Interviewer: The target is the His-Xaa-Ser system protein HxsD from Alteromonadales, possibly just one domain of it: MNGIKIRDISNTEVVVIDTNMYSLAEVQASAYLYTEFASFNFKSEKDSIAVEIVSFPNSDLRADDISHLFKNQLFMESLRTTISKKTEIERNLILAYAFSNTPLVG

The starting binder is a nanobody, numbered sequentially along its chain: QVQLQESGGGLVQAGGSLRLSCAASGNIDNIHTMGWYRQAPGKEREFVASINNLGIADYADSVKGRFTISRDNAKNTVYLQMNSLKPEDTAVYYCAVFLPNPQRPGRLKAYWGQGTQVTVSS

Backbone model:
């Protein structure tokens, strides 16, 4: 019987991440913050990453608790990526304009 | 060393409201996430709500639409506004804060309050 383990009820959680929404780098960065509370195992599929969260026996947090923190962090990492890309485009446009109109002084 | 000071618990009738507060003080660097957990007699502690340093909140399904978490980063304080309270919300509510672990760069460490009792009578 491969469907349910007693550990899966309280100390193990699986989060399935859509890789069209989130990168592996973002997933890994989000998990790293919580590695004092749980181990994280990743299984990559075509369009998804399955993240298995196994809380340590003496952890203050259950796997379900950690899954909430992890998902919230993943959203934060994706927001950072979006802001970084937006700022880069604006910065590059400002620099291109400045250099096209500014004579060099030597 | 981190100190957590909780307040706002008490007894309230079903349908009523309470607001919990938890102020963090001491040698703190940057509080990454603040949250609330609860434990009813004879049950495991469960997640209620959390809010990170960008103000992104998450809630347990059982409290969505009734509870609101917020934080004041200048005061290092987290709040839980609890509306439409039900007898099943009766529990000890624990504040938790997550800070960078100075001994393990890039990882977080949790600190817990002593808990405050919330009792909802029918």
């Amino acid at each position: 019987m491969n469907g349910i383990k007693i550990r899966d009820i309280s100390n193990t959680e699986v989060v399935v991440i859509d890789t069209n929404m989130y990168s592996l780098a973002e997933v890994q960065a989000s998990a790293y913050l919580y590695t004092e509370f749980a181990s994280f195992n990743f299984k990559s599929e075509k369009d998804s990453i399955a993240v298995e969260i196994v809380s340590f026996p003496n952890s203050d947090l259950r796997a379900d608790d950690i899954s909430h923190l992890f998902k919230n962090q993943l959203f934060m990492e994706s927001l950072r990526t979006t802001i970084s890309k937006k700022t880069e485009i604006e910065r590059n446009l400002i620099l291109a304009y400045a250099f096209s109109n500014t004579p060099l002084v030597g | 060393q981190v100190q957590l000071q909780e307040s706002g618990g008490g007894l309230v009738q079903a349908g009523g409201s309470l607001r919990l507060s938890c102020a963090a003080s001491g040698n703190i660097d940057n509080i990454h996430t603040m949250g609330w957990y609860r434990q009813a007699p004879g049950k495991e502690r469960e997640f209620v709500a959390s809010i990170n340093n960008l103000g992104i909140a998450d809630y347990a399904d059982s409290v969505k639409g009734r509870f609101t978490i917020s934080r004041d980063n200048a005061k290092n304080t987290v709040y839980l506004q609890m509306n439409s309270l039900k007898p099943e919300d009766t529990a000890v509510y624990y504040c938790a804060v997550f800070l960078p672990n100075p001994q393990r760069p890039g990882r977080l460490k949790a600190y817990w309050g002593q808990g405050t009792q919330v009792t909802v009578s029918s």

How does it sit?

Designer: CDR3 lies against target residues Tyr32 to Phe37, CDR2 follows the target helix from His68 to Met76, and CDR1 reaches target Gln73. The framework meets target Asp60, Leu61, Arg62 and Asp65. Every structure and outcome here is a computed prediction, untested by experiment.

Interviewer: In CDR2, Asn52 packs against target Met76. How does Asn52 to Lys alter recognition?

Designer: Predicted recognition worsens sharply, and no reliable pose emerges. A long, charged side chain may not fit against this helix.

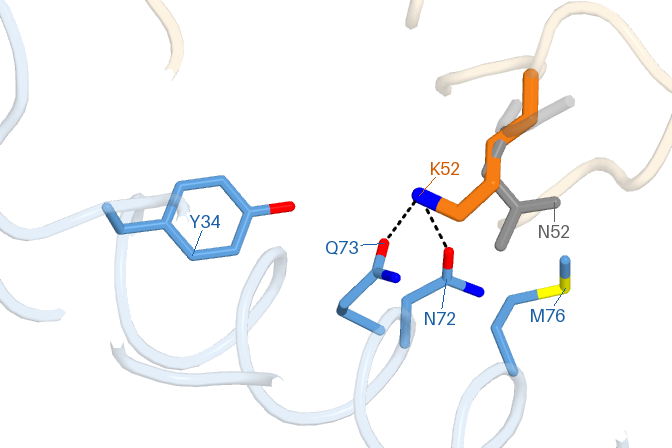
Asn52 to Lys near target Asn72 and Met76, with the old side chain gray, the new one orange and target residues blue. In every panel, a dashed line is a polar contact in that particular model; the discussion ignores those that don't recur across predictions.

Interviewer: CDR2's Asp58 packs and hydrogen-bonds with target His68. Does Asp58 to Ser leave affinity intact?

Designer: No, predicted affinity drops. Serine only grazes His68, and binder Ile56 loses its backbone hydrogen bond to target Asn72. The carboxylate probably anchors this stretch.

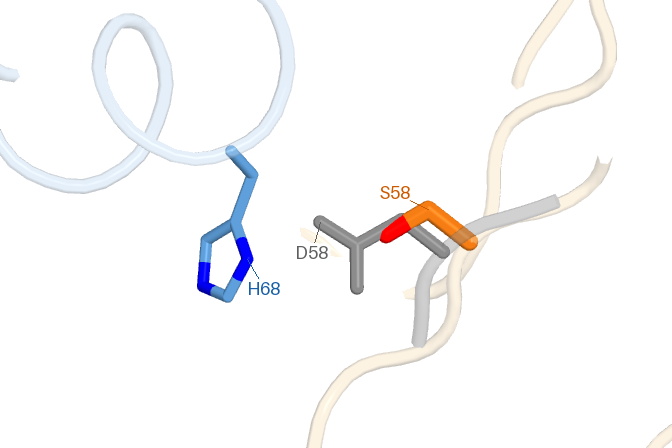
Asp58 to Ser beside target His68.

Interviewer: Neighbouring Tyr59 just brushes target His68. Suppose we introduce Tyr59 to Asp?

Designer: Probably little change in binding. Aspartate is equally peripheral, and the starting design remains the current lead.

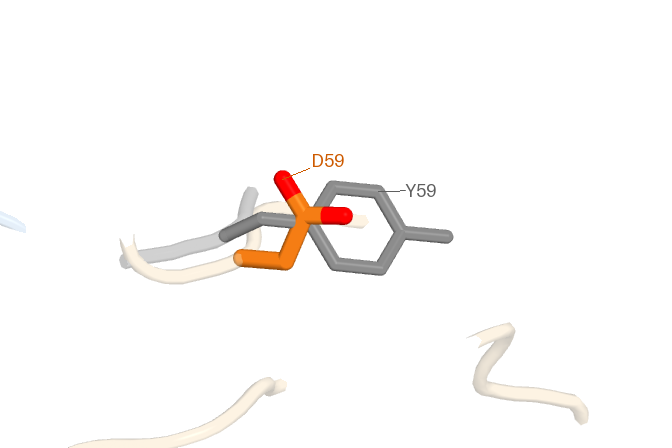
Tyr59 to Asp, with no target residue close enough to draw.

Interviewer: CDR2's Leu54 rests on target Met76. What happens to binding with Leu54 to Ile?

Designer: It likely stays put. Isoleucine, similarly sized and hydrophobic, keeps that contact. The edit is not retained.

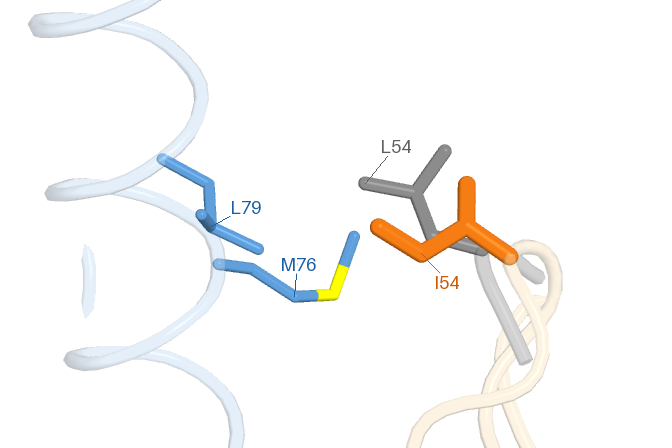
Leu54 to Ile near target Met76 and Leu79.

Interviewer: Asp58 bonds to target His68, and the backbone of CDR3's Pro105 to target Tyr32. Where does Asp58 to Asn with Pro105 to Asn stand?

Designer: Behind the current lead in predicted binding. The backbone bond survives, but Asn58 loses the bond to His68. As with serine, I suspect the missing charge, though this pair cannot isolate it.

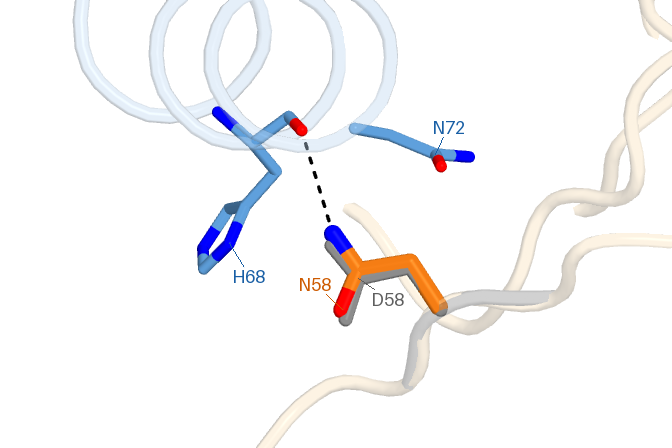
Asp58 to Asn near target His68 and Asn72, with the old binder laid onto the new pose.

Interviewer: CDR1's His32 hydrogen-bonds to target Gln73, while CDR3's Phe98 packs on target Phe37, Leu61 and Leu69. Is His32 to Glu with Phe98 to Tyr bad news?

Designer: Yes, predicted binding suffers badly, with no dependable pose. The new charge or a hydroxyl in that hydrophobic patch could be responsible.

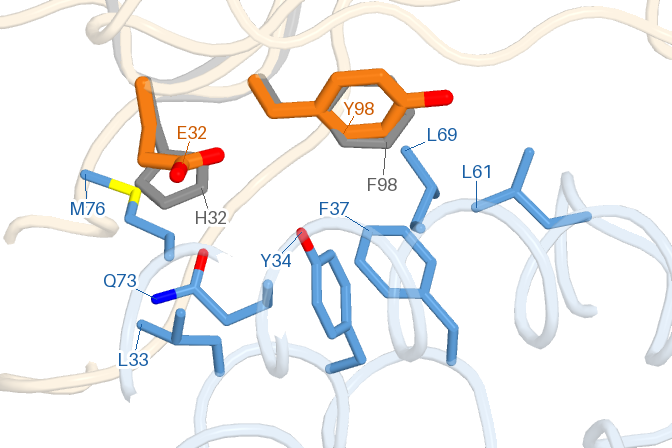
His32 to Glu and Phe98 to Tyr, laid onto the earlier pose near target Gln73, Phe37, Leu61 and Leu69.

Interviewer: In CDR3, Gly106 skims target Tyr32 and Leu33. Leu108 packs on target Leu33 and Tyr34, with a backbone bond to Leu33. How do Gly106 to Phe and Leu108 to Ile alter recognition?

Designer: Predicted recognition is essentially unchanged, so neither stays. Phe106 packs on target Tyr32 and Ile108 adds target Phe37, but binder Phe98 loses Phe37 and Pro105 loses its backbone bond. Gains and losses may cancel.

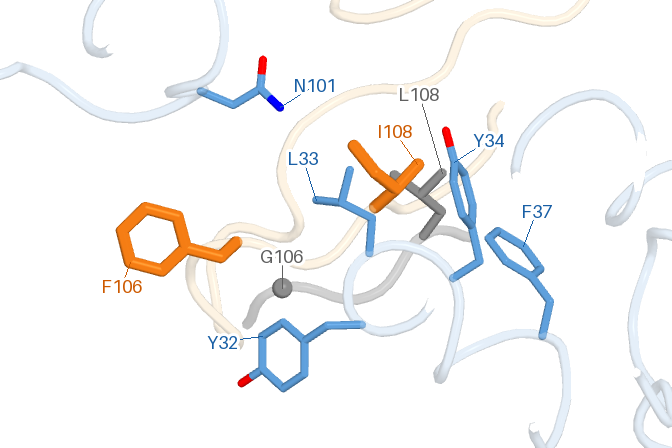
Gly106 to Phe and Leu108 to Ile near target Tyr32, Leu33, Tyr34 and Phe37.

Interviewer: CDR2's Ser50 lightly touches target Leu69 and Asn72. Does affinity survive Ser50 to Gly intact?

Designer: No, computed affinity falls. Glycine makes no lasting contact and may leave a gap or loosen the strand.

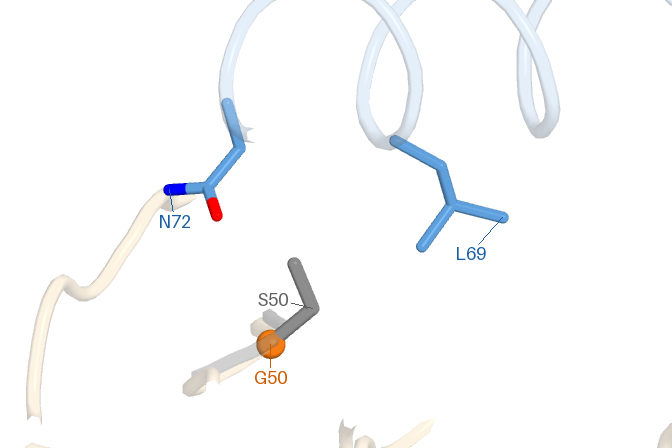
Ser50 to Gly near target Leu69 and Asn72.

Interviewer: CDR2's Asn53 hardly reaches target Met76. Suppose we make Asn53 to Phe?

Designer: Binding would probably change little. The ring packs on Met76, but extra contact here apparently buys little, and the current lead stands.

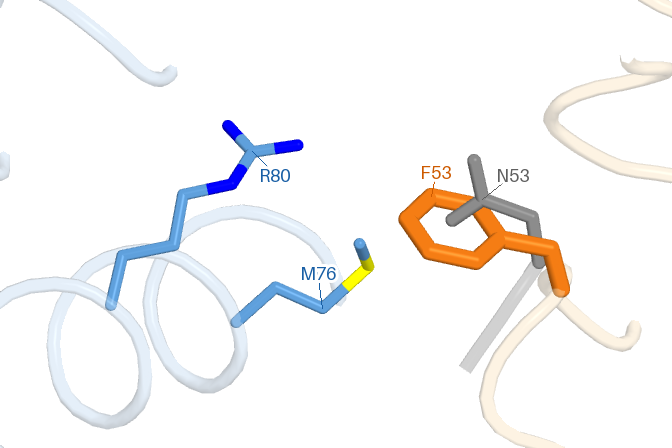
Asn53 to Phe near target Met76 and Arg80.

Interviewer: CDR2's Ala57 grazes target Asn72, and CDR3's Arg104 packs and forms a salt bridge with target Glu36. What happens with Ala57 to Pro and Arg104 to His?

Designer: Binding likely goes up, and this variant becomes the current lead. His104 hydrogen-bonds to Glu36, while Pro57 still only grazes Asn72. Proline may stiffen CDR2, or histidine may fit better; the credit cannot be divided.

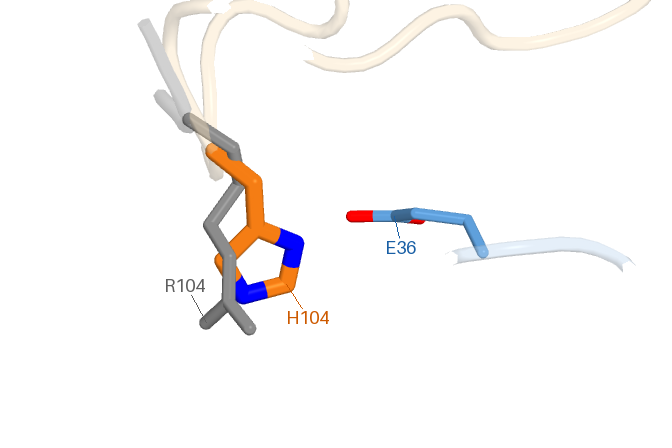
Arg104 to His beside target Glu36.

Interviewer: Asn53 still skims target Met76, and Phe98 covers target Phe37, Leu61 and Leu69. Where does Asn53 to Val with Phe98 to Leu stand?

Designer: Ahead in predicted binding, so both edits carry forward. Val53 barely meets Met76, and Leu98 keeps only Leu69. In the framework, Phe47 gains packing on target Asp65 while Trp112 loses a hydrogen bond to target Asp60. These contacts don't explain the gain.

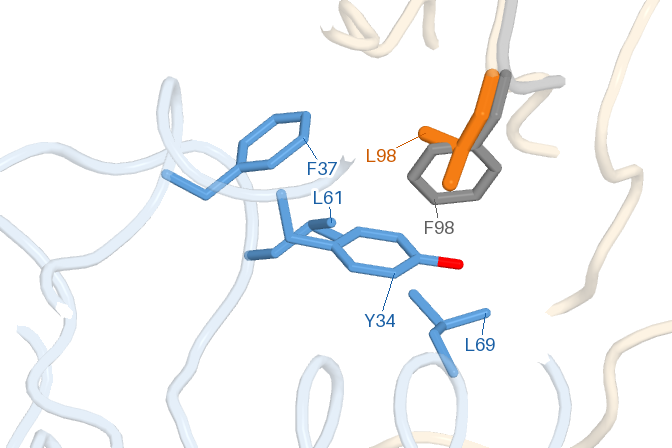
Phe98 to Leu near target Phe37, Leu61 and Leu69.

Interviewer: CDR3's Arg107 packs on target Tyr32 and Glu36, hydrogen-bonds to Thr35 and forms a salt bridge with Glu36. Is Arg107 to Ile bad news?

Designer: Yes, predicted binding suffers heavily, and no convincing pose remains. Isoleucine can supply neither polar interaction, which is the likely cause.

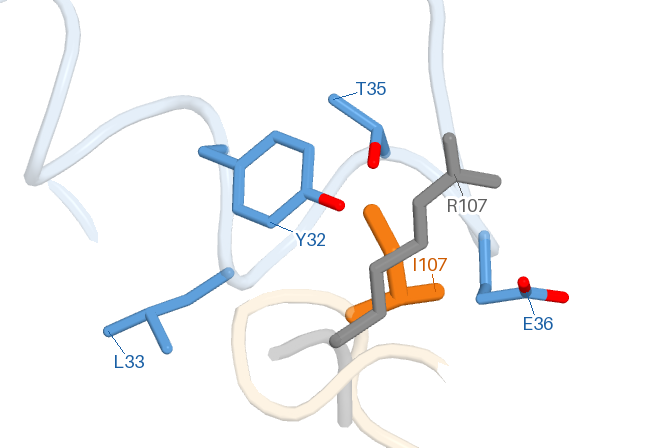
Arg107 to Ile, laid onto the earlier pose near target Tyr32, Thr35 and Glu36.

Interviewer: In CDR2, Leu54 sits on target Met76 and Ile56 on target Phe75. How do Leu54 to Tyr and Ile56 to Met alter recognition?

Designer: Predicted recognition worsens. Tyr54 adds a hydrogen bond to target Arg80, and Met56 spreads onto target Asn72 and Met76. However, binder Asn52 loses the current lead's hydrogen bond to Asn72, while Phe47 and Leu98 lose packing on target His68 and Leu69. The larger residues may shift the binder.

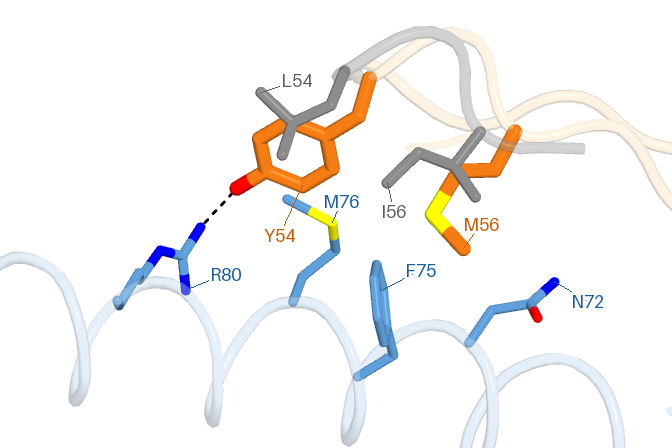
Leu54 to Tyr and Ile56 to Met near target Asn72, Phe75, Met76 and Arg80.

Interviewer: Asn52 bonds to target Asn72 and packs on Met76, while Leu98 touches target Leu69. Do Asn52 to Ser and Leu98 to Phe preserve affinity?

Designer: No, expected affinity drops. Phe98 regains target Phe37 and Leu61, but Ser52 lacks the Asn72 bond and binder Phe47 loses packing on target Asp65. Either edit could be responsible.

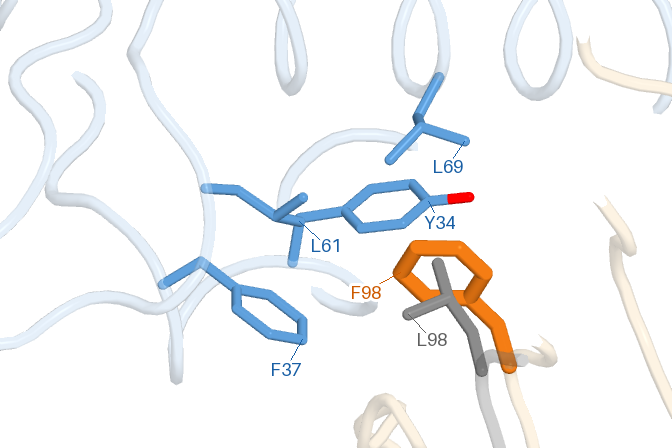
Leu98 to Phe near target Phe37, Leu61 and Leu69.

Interviewer: Suppose Leu54, on target Met76, is edited alone, Leu54 to Tyr?

Designer: Binding would probably weaken greatly. Tyrosine keeps Met76 but makes no bond to target Arg80, and both the Asn52 bond and Phe47's packing on target Asp65 disappear. The ring seems too bulky, and Met56 may have softened its effect earlier.

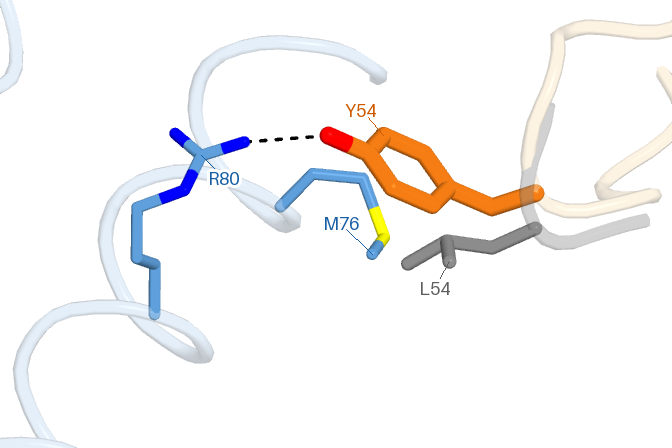
Leu54 to Tyr near target Met76 and Arg80.

Interviewer: In CDR3, Asn101 brushes target Glu36, while Arg107 grips target Tyr32, Thr35 and Glu36. What happens with Asn101 to Phe and Arg107 to Leu?

Designer: Binding likely falls steeply, with no trustworthy pose. Losing the arginine could suffice, as the isoleucine variant suggests, so Phe101's role is unclear.

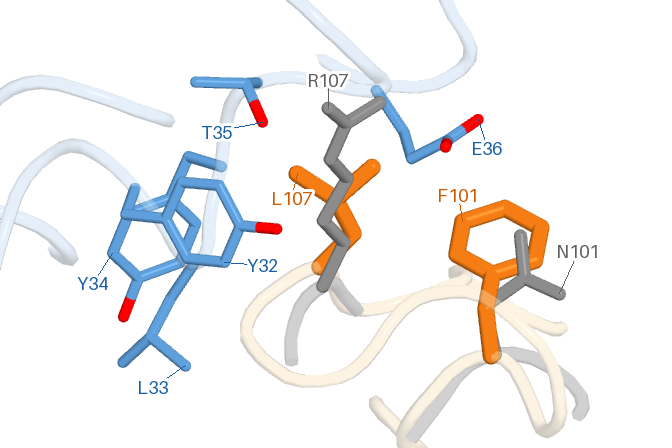
Asn101 to Phe and Arg107 to Leu, laid onto the earlier pose near target Tyr32, Thr35 and Glu36.

Interviewer: CDR1's His32 hydrogen-bonds to target Gln73. Where does His32 to Asn stand?

Designer: Ahead of the current lead in predicted binding, so it is kept. Asn32 retains the bond, while binder Leu98 loses its packing on target Leu69. The smaller amide may fit more easily, but the contacts leave the reason open.

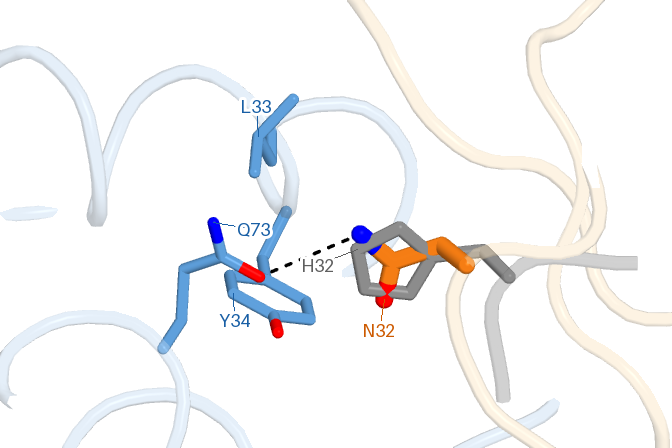
His32 to Asn near target Leu33, Tyr34 and Gln73.

Interviewer: Which design is best overall?

Designer: That one, combining His32 to Asn, Asn53 to Val, Ala57 to Pro, Phe98 to Leu and Arg104 to His. It is predicted to bind far better than the start, with a confidently modelled interface.

Its sequence is: QVQLQESGGGLVQAGGSLRLSCAASGNIDNINTMGWYRQAPGKEREFVASINVLGIPDYADSVKGRFTISRDNAKNTVYLQMNSLKPEDTAVYYCAVLLPNPQHPGRLKAYWGQGTQVTVSS

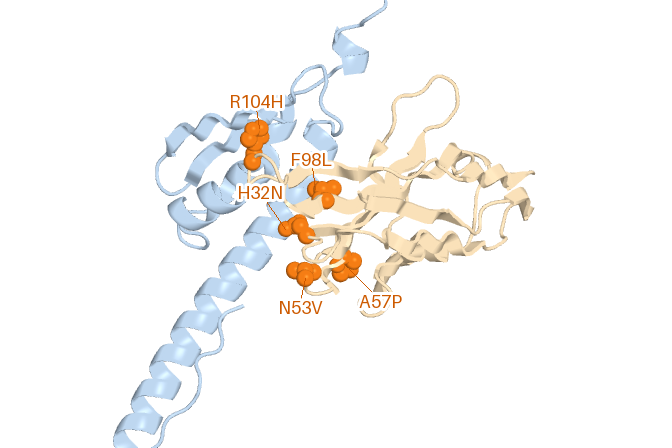
The final complex, with the target pale blue, the binder pale orange and side chains that differ from the start as orange spheres.

Interviewer: What does this target want from a binder?

Designer: The predictions favor binder Arg107 against target Thr35 and Glu36, with polar Asn101 and His104 also bonding to Glu36, and an aliphatic residue at 108 on target Leu33 and Tyr34. Along the target helix, they favor the binder's acidic Asp58 at His68, Asn52 at Asn72, Asn32 at Gln73, and modest hydrophobic residues at 54 and 56 against Met76 and Phe75. Framework Glu44 and Arg45 keep salt bridges to target Arg62 and Asp65 as Tyr37, Phe47 and Trp112 pack nearby.

On the binder, they argue against a hydrophobic replacement for Arg107, lysine at 52, tyrosine at 54, glycine at 50 and removing the charge at 58. Added packing alone does not reliably improve predicted binding.